A proline set within a strand, where prolines are uncommon, is the most distinctive residue of this site on a DUF4873 domain-containing protein from Nocardia. Around it lie small hydrophobic side chains, glutamates and arginines, with a loop alongside. The binder is a nanobody.

Target sequence: MRQPDADYLGPAVVVLGDREFAVRVRLRGHRQPIDGIYRWYGRVDPDSALDAAAGNRKQRVELRTTEGAANAILGDRDFWGRLRLVGHSAPPYRISTADDLDARMTR

Starting nanobody sequence: QWQLVESGGGLVQAGGSLRLSCTASGFTFSKYDFGWYRQTAGNEREWVAFITTTGATKYADSVKGRFTISRDNAKNTVYLQMNSLKPEDTAVYYCATLVRSGNRMSLYWGQGTPVTVSS

All structures and outcomes are computed rather than measured, with binding judged by how a model scores the interface. Numbering runs sequentially along each chain, not by an antibody scheme, and residues belong to the nanobody unless marked as the target's.

In CDR3, R104 sits close to the like charge of target R94. What does R104K do?

Result: The modelled interaction gets much weaker, and the variant cannot be placed reliably on the target. Lysine keeps the positive charge, so something else about arginine, perhaps its broad, flat end, seems to matter. The starting design stays.

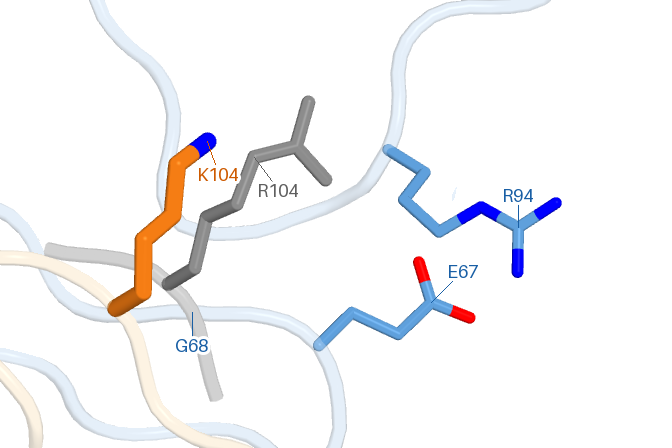
R104K beside target E67, G68 and R94, with the old side chain in gray, the new one in orange and target residues in blue. In every panel, a dashed line is a polar contact in that particular model; a bond that most other predictions lack is treated as absent in the text.

K58 in CDR2 rests against target A22 and V23 and forms a salt bridge with target D47. How does K58L fare?

Result: This variant is superior by the score and becomes the best design so far. Leucine gives up the salt bridge, keeps the packing and also reaches target P11. This nonpolar patch probably gains more from a hydrophobic cover than from the charge pair.

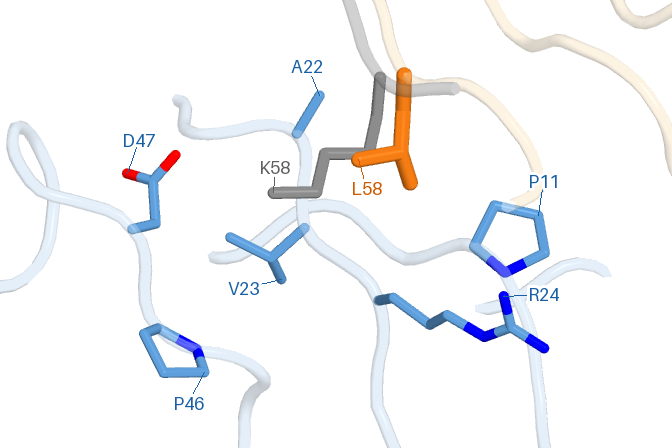
K58L with target P11, A22, V23, R24, P46 and D47.

L58 now covers target P11, A22 and V23, while V99 in CDR3 has no lasting contact with the target. What follows from L58V together with V99D?

Result: Predicted binding falls sharply, and the pair is dropped. V58 touches the same residues as leucine, and D99 finds no steady partner. However, R100 loses its salt bridge to target E62, and N103 and M105 lose their backbone hydrogen bonds to target A69 and E67. The new charge may disturb the shape of CDR3, though the two mutations are not tested apart.

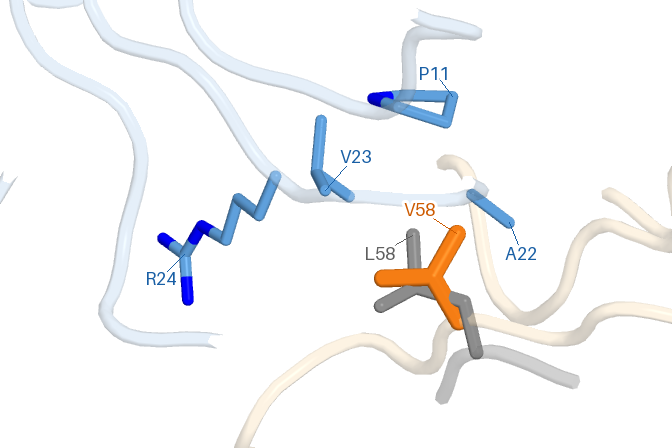
L58V with target P11, A22, V23 and R24.

M105 in CDR3 lies against the target's loop at E67 and G68, and its backbone hydrogen-bonds to that of target E67. What is the effect of M105L?

Result: The variant is far inferior by the score and has no dependable binding position, so methionine stays. Both side chains are hydrophobic, but branched leucine may be unable to follow the loop as closely as slender, flexible methionine.

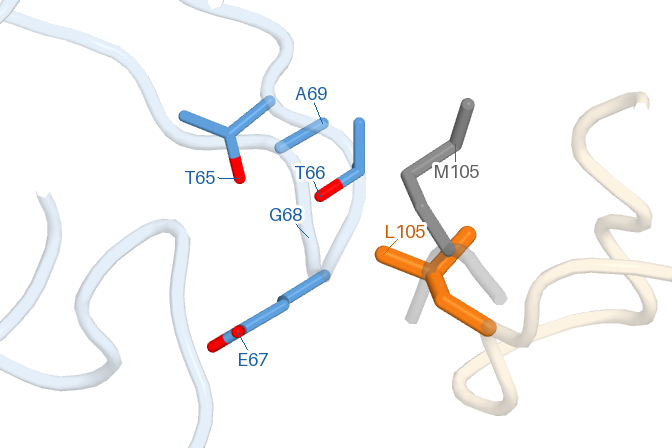
M105L, laid onto the earlier design's pose, with target residues T65 through A69.

R104 still lies near target R94. What happens when R104G removes its side chain?

Result: A much weaker modelled interaction follows, with no convincing arrangement of the complex, and arginine is retained. Any relief from charge repulsion appears to be outweighed, possibly because glycine leaves CDR3 too flexible.

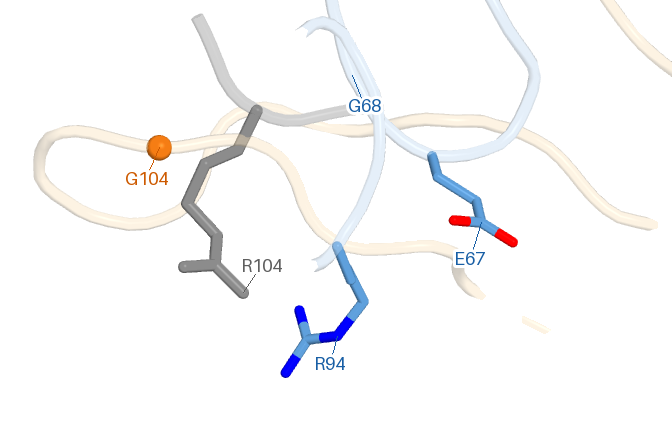
R104G with target E67, G68 and R94.

T54 in CDR2 only grazes target E20. R100 in CDR3 forms a salt bridge with target E62 while sitting near the positive target R64. How do T54Y and R100L perform together?

Result: They score far below the best design so far and are discarded, with the nanobody's placement left uncertain. Removing the charge that pairs with target E62 is a plausible cause, but the bulky tyrosine could also contribute.

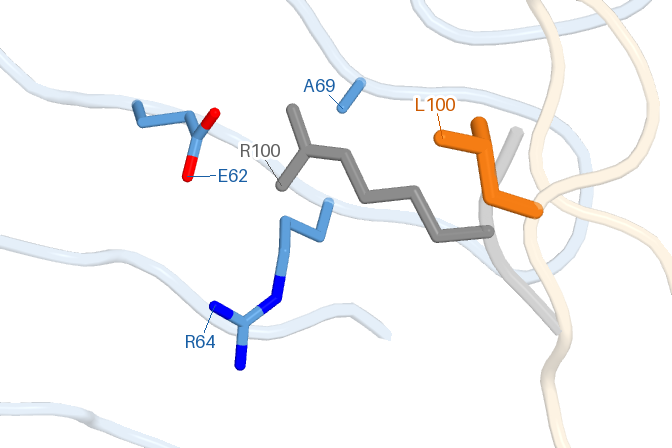
R100L, laid onto the earlier design's pose, with target E62, R64 and A69.

M105Y puts an aromatic ring where methionine meets target E67 and G68. How does the interface respond?

Result: The modelled interaction weakens greatly, and no trustworthy pose emerges. M105 is kept. With leucine and tyrosine both disfavored, the position seems to need an unbranched, adaptable chain more than hydrophobic bulk.

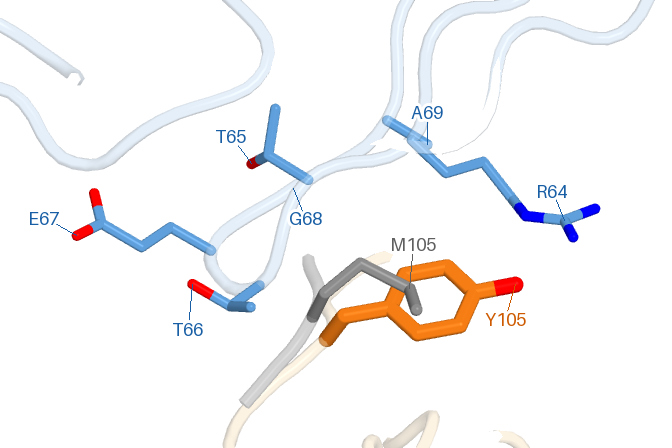
M105Y, superimposed on the earlier design's pose, with target residues R64 through A69.

N103 in CDR3 makes a backbone-to-backbone hydrogen bond with target A69. What comes of lengthening its side chain with N103Q?

Result: The score is essentially unchanged, and asparagine stays. Glutamine makes the same bond, which uses only main-chain atoms and so probably depends little on side-chain length.

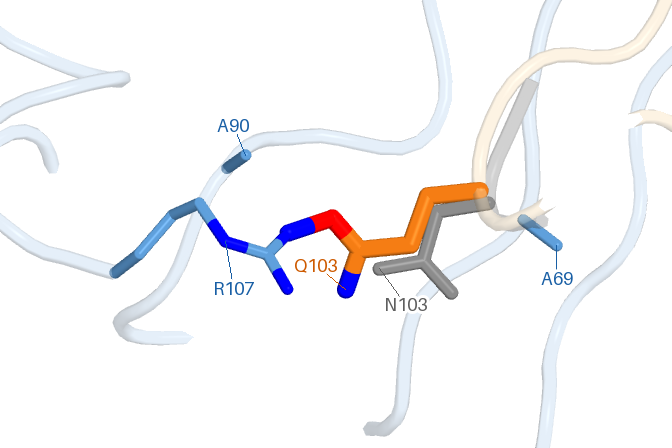
N103Q with target A69, A90 and R107.

A56 in CDR2 makes only light contact with target A22. What does adding a hydroxyl through A56S do?

Result: The modelled interaction gets stronger, and A56S is carried forward with K58L. Serine lies against target F21 and hydrogen-bonds to the backbone of target A22. Nearby, T52 gains packing against target E20 and A22, and T53 gains a hydrogen bond to target E20. The hydroxyl likely helps seat CDR2 along this strand.

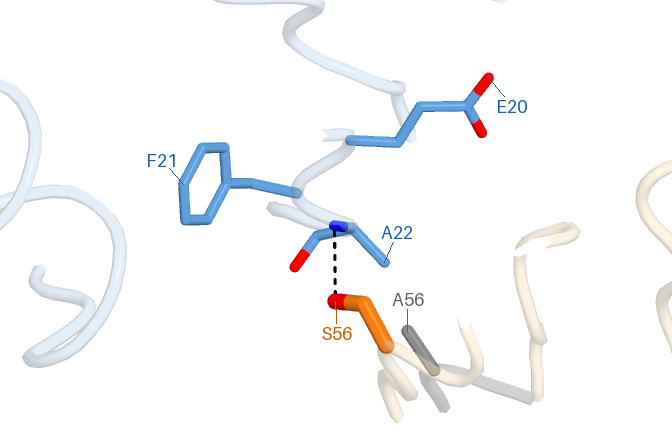
A56S with target E20, F21 and A22.

D33 in CDR1 is close to target E20, which is also negative. How does D33Y compare?

Result: It is superior by the score and joins the best design so far. Tyrosine presses against target V13 and E20 and hydrogen-bonds to target E20 and R64, although S56 loses its contact with target F21. The gain probably comes from exchanging a repulsion for a ring and hydroxyl suited to this partly nonpolar, partly charged surface.

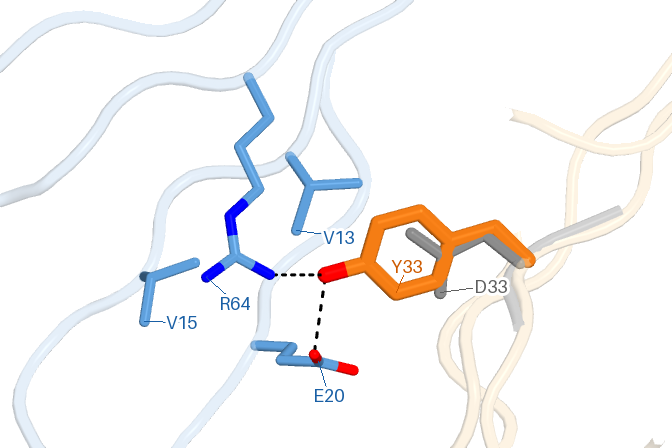
D33Y with target V13, V15, E20 and R64.

R100 has both an opposite charge, target E62, and a like charge, target R64, as neighbors. What is the outcome of R100W?

Result: Predicted binding is much weaker, so R100 remains. Tryptophan contacts target R64, T65, G68 and A69 and hydrogen-bonds to the backbone of target T65 and G68. Yet the salt bridge is gone, as are the M105 backbone bond to target E67 and the T52 packing against target A22. R104 also moves away from target R94. The ring's new contacts apparently cannot repay the lost charge pair and the disturbance around it.

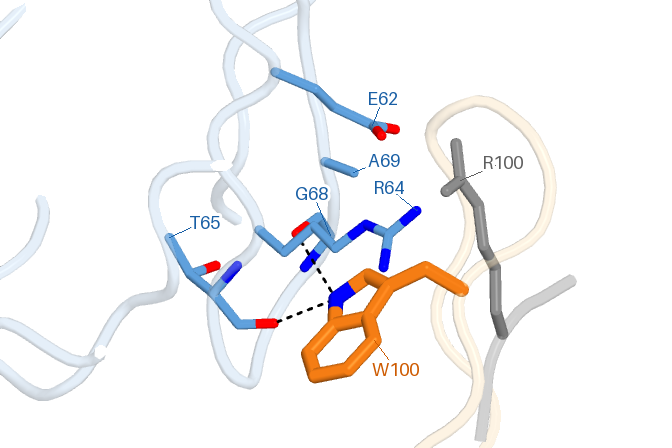
R100W with target E62, R64, T65, G68 and A69.

R104Y replaces the arginine near target R94 with a neutral aromatic residue. Where does this variant rank?

Result: It comes out about level with the best design so far and is not adopted. Tyrosine just brushes target E67 and G68. Since it is tolerated where lysine and glycine are not, a large side chain with a flat group may matter more than charge. The contacts do not settle this, and those other variants lack S56 and Y33.

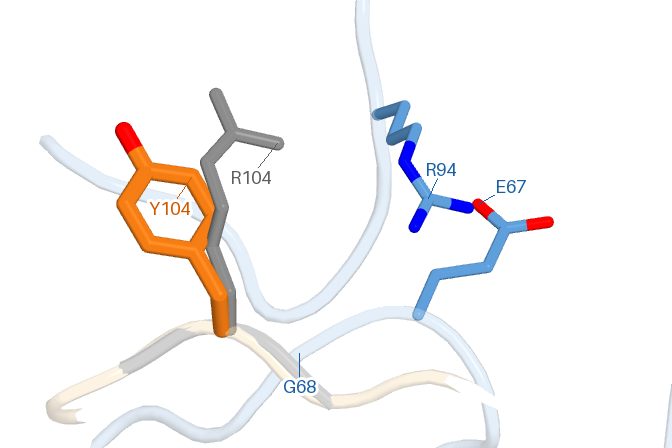
R104Y with target E67, G68 and R94.

L58 at this stage touches target P11, A22, V23 and R24, and R100 still pairs with target E62. What do L58M and R100H do in combination?

Result: The variant is far inferior by the score, and neither mutation is kept. Methionine holds target A22, V23 and R24 but loses target P11. Histidine makes no stable contact, and T52 no longer rests on target E20. The missing salt bridge would fit the other R100 replacements, although L58M may share the blame.

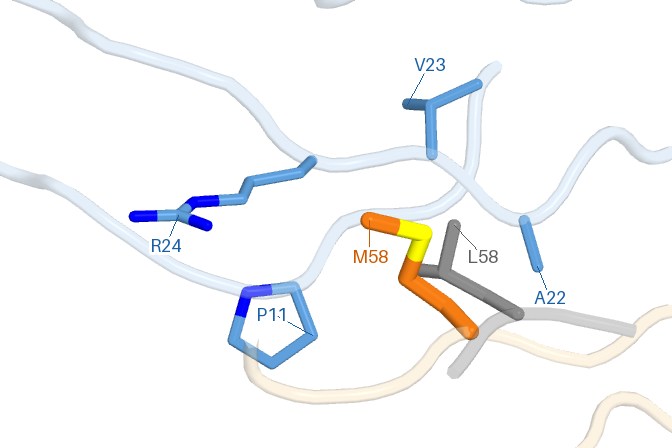
L58M with target P11, A22, V23 and R24.

T52 in CDR2 sits against target V13, E20 and A22, and L107 in CDR3 against target T66. What happens with T52M and L107S?

Result: The modelled interaction gets far weaker, and both are set aside. M52 touches the same residues, and S107 hydrogen-bonds to the backbone of target T66, but the nanobody shifts. Y37 gains a hydrogen bond to target T66 and F50 gains contact with target P11, while T53 and S56 lose their hydrogen bonds and L58 leaves target R24. Either mutation could drive the shift, which seems to loosen the hold of CDR2.

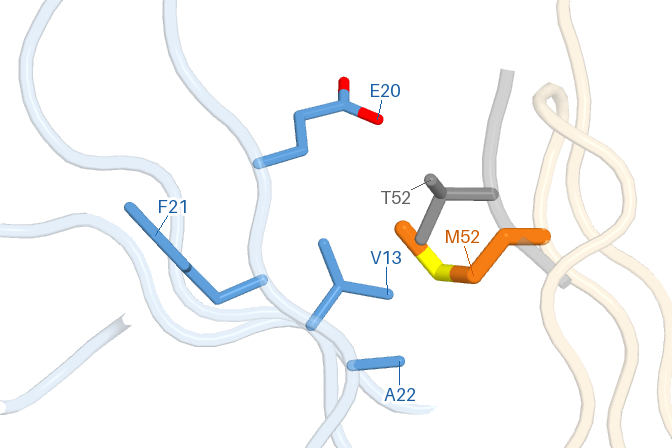
T52M with target V13, E20, F21 and A22.

L58 spans target P11, A22, V23 and R24, and L107 leans on target T66. How does L58V fare when paired with L107P?

Result: The modelled interaction strengthens, and both mutations are carried forward. Valine keeps target A22, V23 and R24, while proline only skims target T66. F50 picks up target P11, which position 58 has released, and framework W47 gains contact with target R24. Proline may stiffen CDR3, or the smaller valine may let its neighbors approach, but neither can be credited alone. Valine's acceptability here also points toward V99D as the problem in the earlier pair.

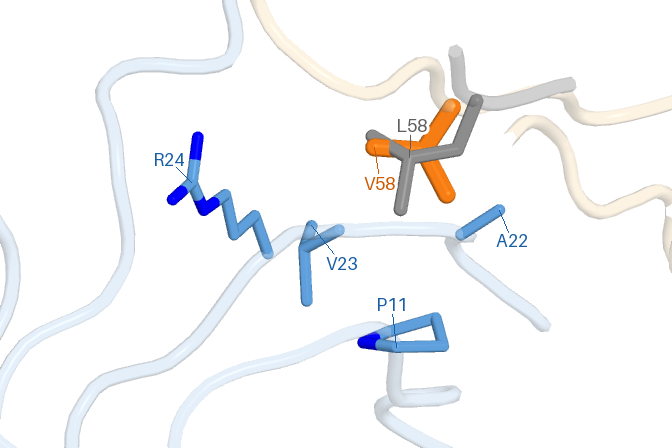
L58V with target P11, A22, V23 and R24.

N103 still bonds through its backbone to target A69. What does a negative charge, from N103D, bring?

Result: Predicted binding holds about steady, and N103 is retained. Aspartate preserves the backbone bond and adds a salt bridge with target R107. That pair may be too exposed to water or too mobile to add much.

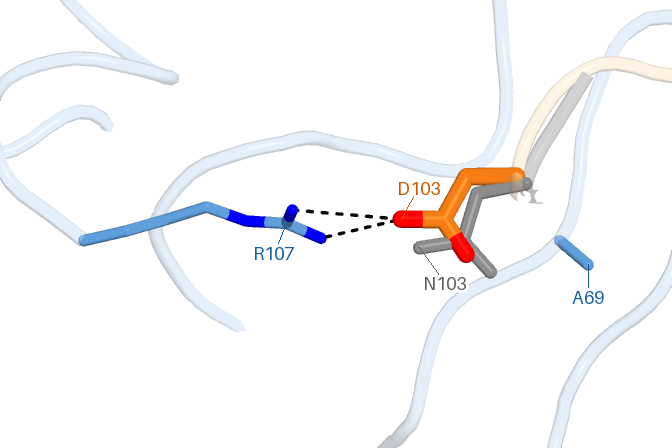
N103D with target A69 and R107.

The best design overall carries D33Y, A56S, K58V (by way of leucine) and L107P. It is far superior to the start by the score, and its interface is predicted with confidence.

Final nanobody sequence: QWQLVESGGGLVQAGGSLRLSCTASGFTFSKYYFGWYRQTAGNEREWVAFITTTGSTVYADSVKGRFTISRDNAKNTVYLQMNSLKPEDTAVYYCATLVRSGNRMSPYWGQGTPVTVSS

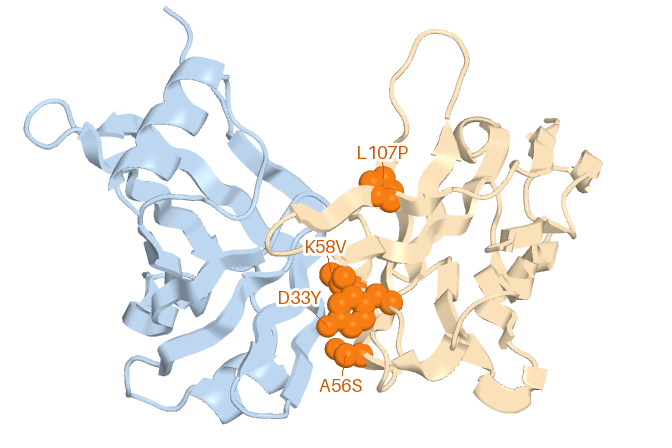
The whole final complex, with the target in pale blue, the nanobody in pale orange and the side chains that differ from the start as orange spheres.

On the target's strands, the predictions favor a nonpolar cover edged with hydrogen bonds. Nanobody W47, F50, T52 and an aliphatic residue at 58 cover target P11, V13, A22 and V23, while framework D61 pairs with target R24. Small hydroxyl side chains at 53 and 56 bond to target E20 and the backbone of target A22. At 33, a tyrosine that reaches both target E20 and R64 is preferred to an acid.

Along the target's loop and beside it, they favor arginine at 100 to pair with target E62, L98 against target T66, and flexible methionine at 105 over target E67 and G68. Backbone bonds from 103 and 105 tie CDR3 to this loop. Position 103 accepts asparagine, glutamine or aspartate, and 104 accepts arginine or tyrosine.

The predictions argue against lysine or glycine at 104, leucine or tyrosine at 105, and trading the R100 salt bridge for more packing. They also disfavor aspartate at 99 and the combination of T52M with L107S, though that evidence comes only from paired mutations.